The starting design was a nanobody (VHH) set against a DUF4325 domain-containing protein from Lactobacillaceae. All structures and binding effects described here were computed, and none was measured. Residues are numbered sequentially along each chain, not by an antibody scheme.

Target: MTSVILVKDIINDSFSPIGGHQLGKEVVTLLKNKKESIVLNFDSIAPFTTLFFNAMFKDISANYNLHELNRIIKVESLGEVDKDTYYRSLNNATEKQEKDKDANK

Starting nanobody: QVQLVESGGGLVQPRGSLRLSCAASGFTSGLIAMSWYRQAPGKEREMVSTITISNGKTNYSDSVKGRFTISRDNAKNTVYLHMNSLKPEDTAVYYCNAAYDDSMPWGQGTQVTVSS

Folding the sequences together gives this model.
Amino acid sequence: MTSVILVKDIINDSFSPIGGHQLGKEVVTLLKNKKESIVLNFDSIAPFTTLFFNAMFKDISANYNLHELNRIIKVESLGEVDKDTYYRSLNNATEKQEKDKDANK
Amino acid sequence: QVQLVESGGGLVQPRGSLRLSCAASGFTSGLIAMSWYRQAPGKEREMVSTITISNGKTNYSDSVKGRFTISRDNAKNTVYLHMNSLKPEDTAVYYCNAAYDDSMPWGQGTQVTVSS
């Protein structure tokens, strides 16, 4: 079952941690409802920031394994610069999550 | 990087108007957007309006659309919030901020109080 999020309908700004948390909380809600595929559609909204995506992934990583989310979450309509920021933030958050698991061991 | 000073707040009657100013000083390289946020007692800080520096595109929360207007004077590095048709629900501390990729400095805020 695929859920499509039109990001412009969820967030009030694309550059702050507040906007990032708004999107992150919506993604967490869909994951709790056991959606098997999520599409994030970024049509008609830009620019994004590292602050935004870091906040989004912080919310998601609190309860879910980011390494596995690449299979579940698809990204659409994000420009090249913002896409680079998205994946850099995802990779950094994934590495932090893995290191935090190791440190707690 | 940038220092932000808000002014123009005050006490106003319902349906009144105010103009808030946010003067930016210091280094502006890498500035992506300037925005107004507000926080009422016991509530979370919320976006009011934004202006993107590169293209001047504006955005507004639904609660202020049609009543508030954001503008920027590039020569003076100043952002304005023109507030019309004010309601008691607009009572809050209004904060200016500047958005960079990895930081978002804030001003100290200016109080707007709308009373009958």

The nanobody lay across two loop regions of the target and the helices that follow them. Its A33 (CDR1), T50 (CDR2), A99 and M104 (CDR3) gathered around target F15, while its I32 and T52 rested on target P47. From the framework, Y37 hydrogen-bonded to target D13 and S16 and leaned on I18, and M47 met target N12, whose backbone bonded to N59 of CDR2. In CDR3, D101 was hydrogen-bonded to target T50 and L51. Each mutant was made from the best design so far, called the parent, and compared with it.

## Y100A

Y100A was predicted to bind worse than the parent. This CDR3 tyrosine had only grazed target T49 and L51, yet with alanine there the complex could not be modelled with confidence. Such slight contacts hardly explain the loss, though the ring may have helped CDR3 hold its shape.

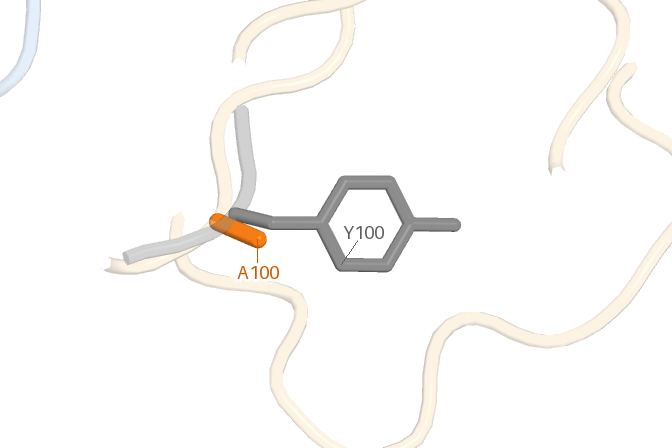
Y100A is shown with the old side chain gray and the new one orange, while target residues, blue in these close-ups, lie too far away to appear. These views use one predicted model apiece and draw its polar contacts as dashes; a bond that most other predictions lack is treated as absent in the text.

## A99M/D102Y

The double CDR3 mutant A99M/D102Y scored far below the parent. Binder A99 had sat against target F15, and D102 had just brushed target L51. No reliable pose emerged for the mutant. A long methionine could have crowded F15, but the tyrosine's share of the damage cannot be separated out.

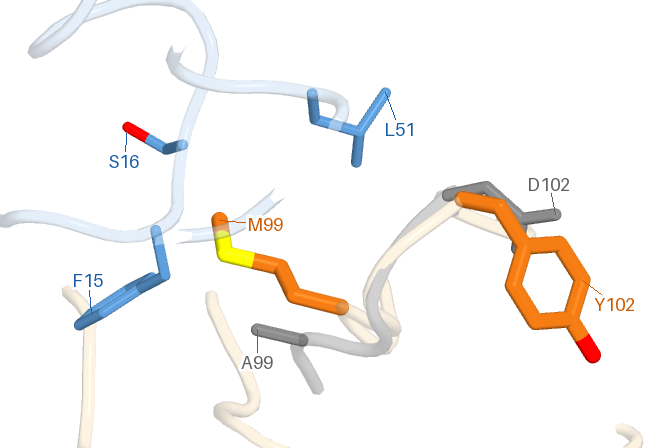
A99M/D102Y is shown with target F15, S16 and L51.

## N59Y

N59Y, in CDR2, was predicted to impair binding severely. The asparagine had hydrogen-bonded to the backbone of target N12, and the mutant had no dependable placement on the target. Tyrosine removes that amide and puts a much larger ring beside the loop, so either the lost bond or the added bulk could have mattered.

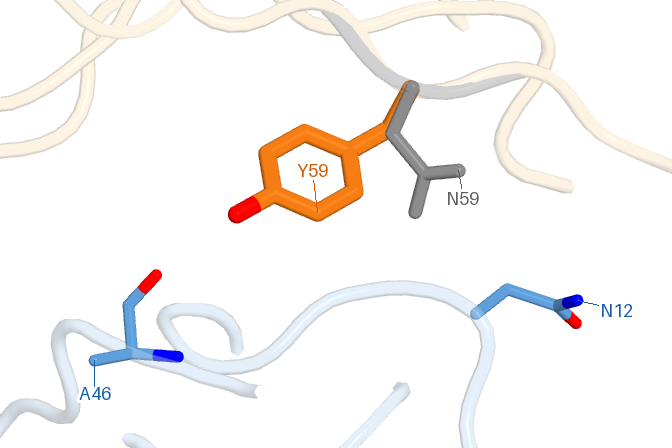
N59Y is laid onto the parent's pose, with target N12 and A46.

## S35H

With S35H, the nanobody underperformed in silico by a wide margin. This CDR1 serine had been only just within reach of target F15, and the histidine version gave no trustworthy pose. Light contact need not mean spare room, and a bulky, polar imidazole probably fitted poorly so close to the phenyl ring.

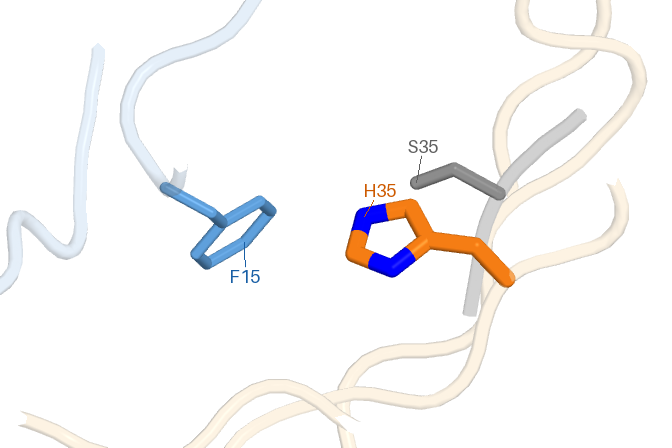
S35H is shown with target F15.

## Y100F

Y100F was predicted to improve binding and became the new parent. The phenylalanine in CDR3 skimmed target T49 and L51 just as the tyrosine had, so the contacts do not account for the gain. Together with the alanine result, it suggests that the aromatic ring was useful here and the hydroxyl a liability.

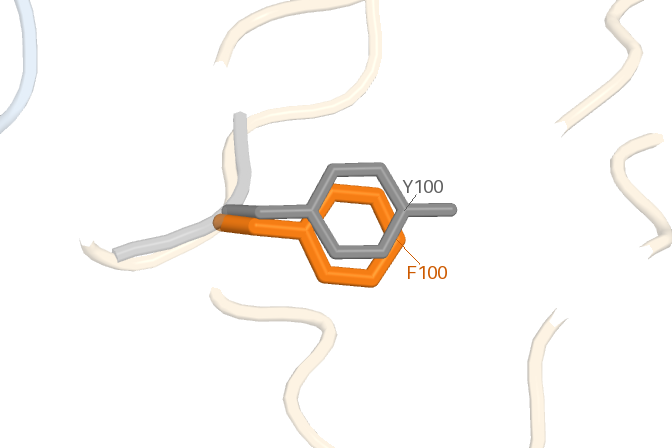
Y100F is shown with no target residue near enough to be drawn.

## A99L

A99L scored well below the parent. The alanine's methyl group had rested on target F15, whereas leucine left the binding mode uncertain. This time the CDR3 position had changed alone, and the result echoed the mutant carrying methionine. Both side chains are hydrophobic, so size was the likelier problem.

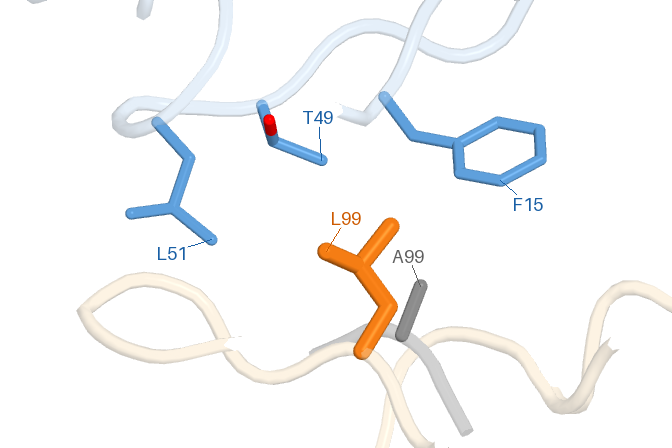
A99L is shown with target F15, T49 and L51.

## T52I/S103R

T52I/S103R was predicted to boost binding greatly, and both changes were carried forward. In CDR2, T52 had lain against target P47, and isoleucine kept that contact while also reaching target F15. Trading a hydroxyl for more hydrocarbon suits a site between proline and phenylalanine rings. In CDR3, arginine was as marginal to target L51 as serine had been. The contacts pointed to position 52, but this pair alone could not assign the credit.

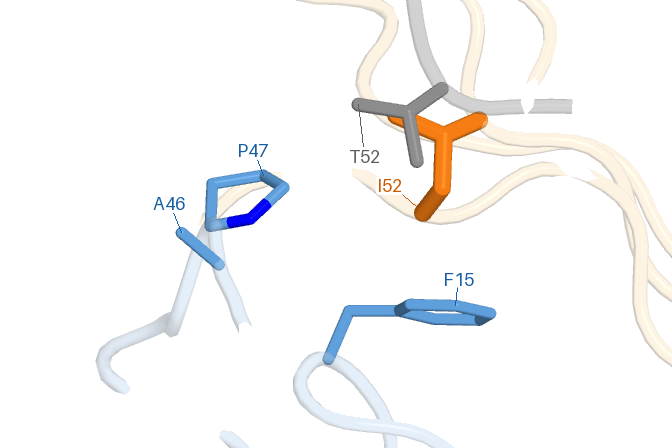
T52I is shown with target F15, A46 and P47.

## I52W/M104T

Predicted binding was far worse for I52W/M104T. In the parent, binder I52 had bridged target F15 and P47, and M104 in CDR3 had covered target S16 and P17. The mutant could not be placed convincingly. Tryptophan may have overfilled the first site, or the short, polar threonine may have left the second uncovered, and neither was tested alone.

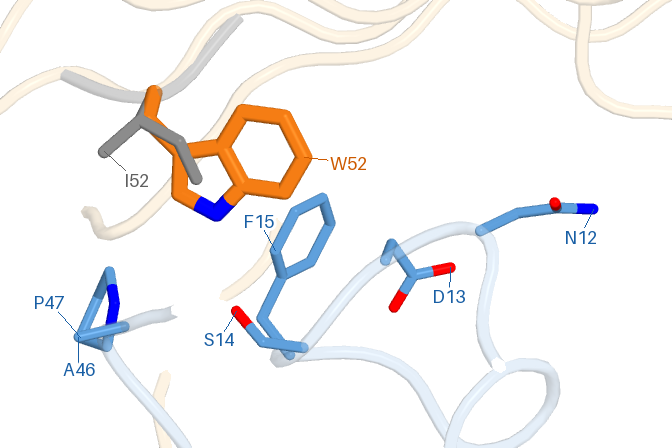
I52W is laid onto the parent's pose, with the target loops around F15 and P47.

## N59Y/R103E

N59Y/R103E underperformed heavily in silico. Binder Y59 gave up the asparagine's bond to the target N12 backbone and merely brushed target I45, while framework Y37 lost its contact with target I18. Binder E103, like the arginine, stayed at the fringe of target L51. Since N59Y had already fared badly alone, the tyrosine may suffice to explain the result, which leaves the effect of the charge reversal unknown.

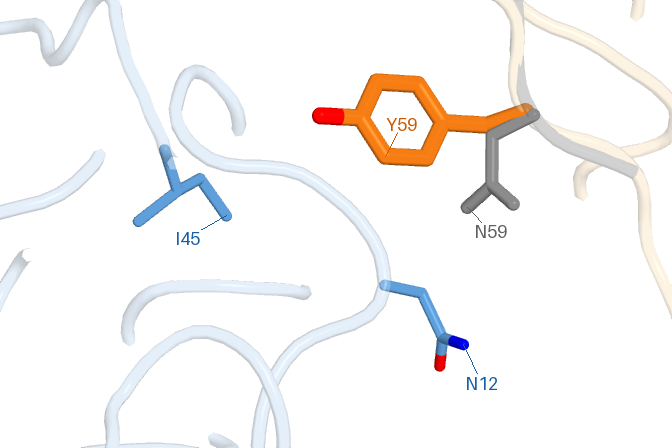
N59Y is shown with target N12 and I45.

## T50F

Changing the binder's own T50, in CDR2, gave T50F, which outperformed the parent in silico and replaced it. Threonine had contacted target F15, and phenylalanine lay against both F15 and D13. Binder M47 now reached those same residues, and M104 also met F15, which suggests a more complete hydrophobic enclosure of the target's ring.

Binder Y37 lost its contact with target I18, and N59 lost its bond to the target N12 backbone. That bond was therefore dispensable here, hinting that the trouble with N59Y lay partly in the tyrosine itself.

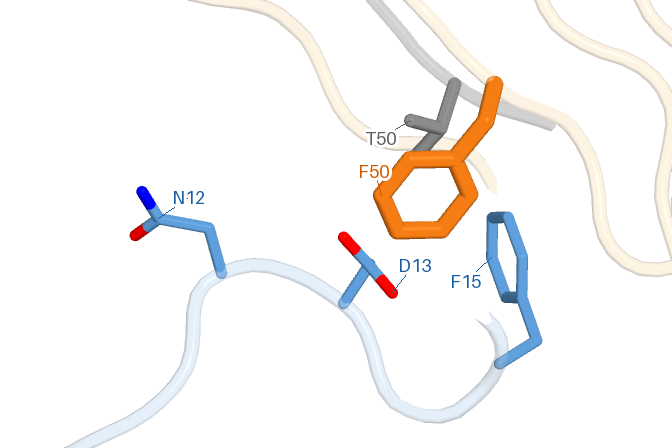
T50F is shown with target N12, D13 and F15.

## F50M/R103Y

F50M/R103Y was predicted to diminish binding sharply. Binder M50 still touched target F15 but no longer D13, and the contacts that M47 and M104 had gained with the phenylalanine disappeared. The bond from binder N59 to target N12 returned. Binder Y103 remained on the edge of target L51. A flexible methionine apparently could not support the packing as a flat ring did, although the tyrosine may also have contributed.

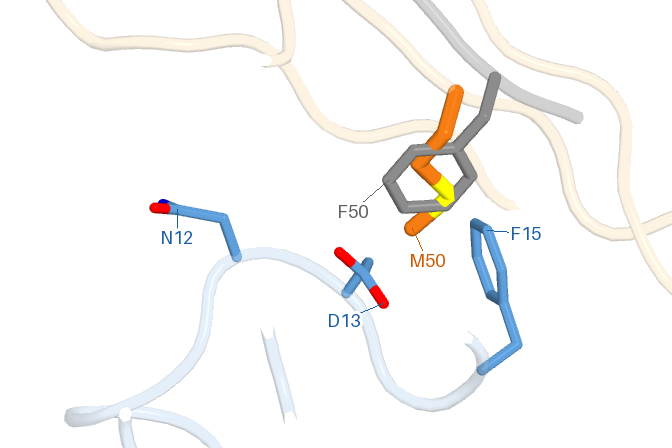
F50M is shown with target N12, D13 and F15.

## F50E

F50E fell far below the parent in predicted binding. The glutamate still reached target F15, but where the ring had rested on target D13 it now brought one negative charge close to another. Binder M47 came away from D13 and F15, while Y37 regained target I18. Repulsion and poorer hydrophobic packing were the likely causes.

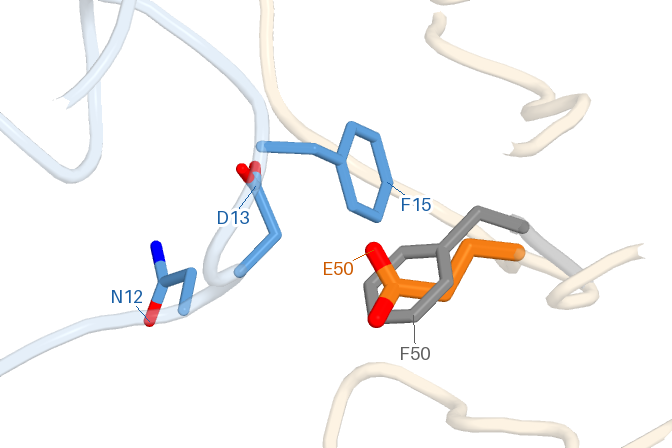
F50E is shown with target N12, D13 and F15.

## I52T

The reversion I52T was predicted to bind worse. Isoleucine had been seated on both target F15 and P47, whereas threonine kept only a glancing contact with P47. Because binder R103 stayed in place, this mutant showed that the isoleucine helped in its own right, probably by filling the nonpolar gap between the two rings. It did not establish whether the arginine helped too.

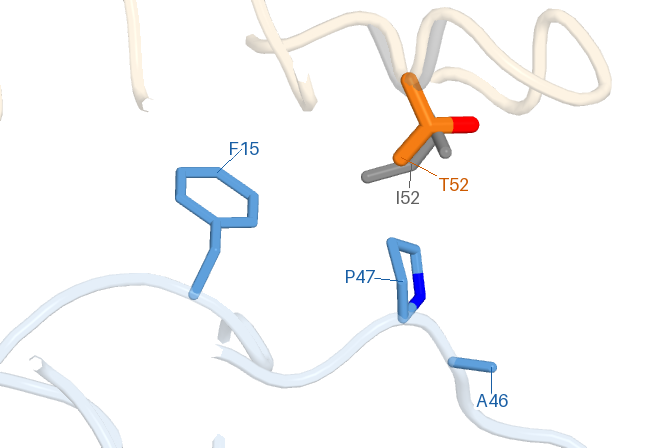
I52T is shown with target F15, A46 and P47.

## I32F

I32F, in CDR1, scored a long way below the parent. The isoleucine had by now settled against target T49, and phenylalanine contacted P47 as well, but binder M104 lost touch with target F15. The larger ring may have nudged the interface out of register, although the contacts only partly explain so large a drop.

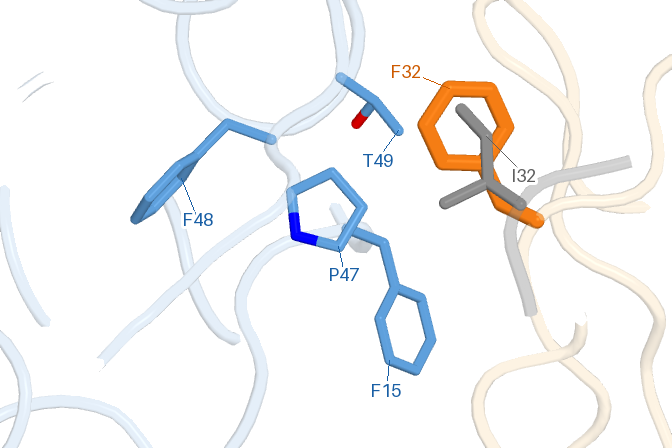
I32F is shown with target F15, P47, F48 and T49.

## D101T

D101T was predicted to impair binding markedly. In CDR3, D101 had made main-chain hydrogen bonds with target T50 and L51, while its side chain lay against T50 and bonded to both its backbone and its hydroxyl. Threonine retained only main-chain bonds to target T50, and a new bond from binder D102 to that residue did not compensate. Target T50 and L51 begin a helix, where exposed backbone NH groups favor a carboxylate, so the aspartate probably acted as a cap.

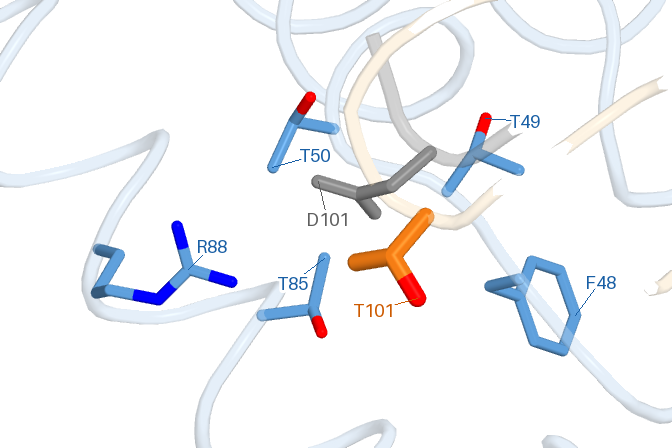
D101T is shown with target F48, T49, T50, T85 and R88.

## D101Y

D101Y likewise scored far below the parent. The tyrosine kept main-chain bonds to target T50, lay against T50 and T85, and hydrogen-bonded to target T85 and R88. However, the aspartate's side-chain bonds to T50 and the main-chain bond with L51 were gone, and binder M104 slipped off target F15. The new partners seem to have been a poor substitute for the close fit at the start of the helix.

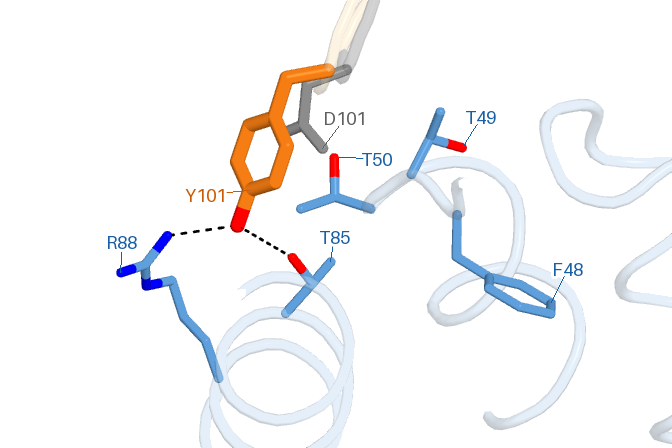
D101Y is shown with target F48, T49, T50, T85 and R88.

## The final design and what the target favors

The best design overall carried T50F/T52I/Y100F/S103R. It was predicted to bind far better than the starting nanobody, and its interface was modelled with confidence.

Final nanobody: QVQLVESGGGLVQPRGSLRLSCAASGFTSGLIAMSWYRQAPGKEREMVSFIIISNGKTNYSDSVKGRFTISRDNAKNTVYLHMNSLKPEDTAVYYCNAAFDDRMPWGQGTQVTVSS

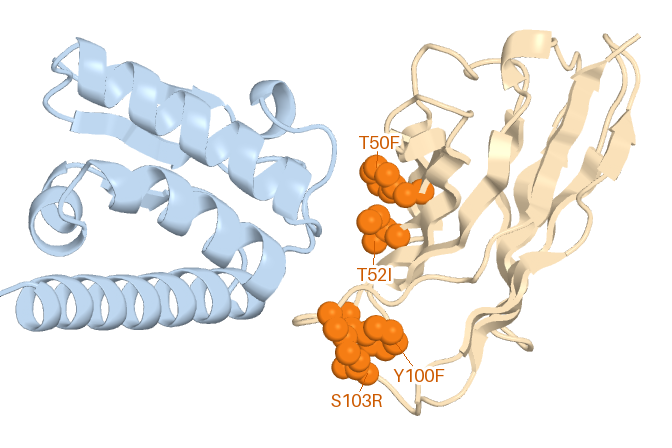
The final complex is shown with the target pale blue, the binder pale orange and the side chains that differ from the start as orange spheres.

The predictions favored a close hydrophobic enclosure of target F15, built from binder A33, M47, F50, I52, A99 and M104. Size had to match each site: an aromatic ring at 50, a branched aliphatic side chain at 52 spanning target F15 and P47, and small residues at 35 and 99. The other anchor was binder D101, whose aspartate was preferred at target T50 and L51 even over a residue that reached new partners. Around these, the models favored isoleucine at binder 32 against target T49, phenylalanine at 100 and asparagine over tyrosine at 59. Arginine was retained at 103, though its own contribution was never isolated.

The changes to avoid, by these predictions, were added bulk at binder 32, 35, 59 or 99, a negative charge at 50 beside target D13, removal of the ring at 100, and loss of the carboxylate at 101.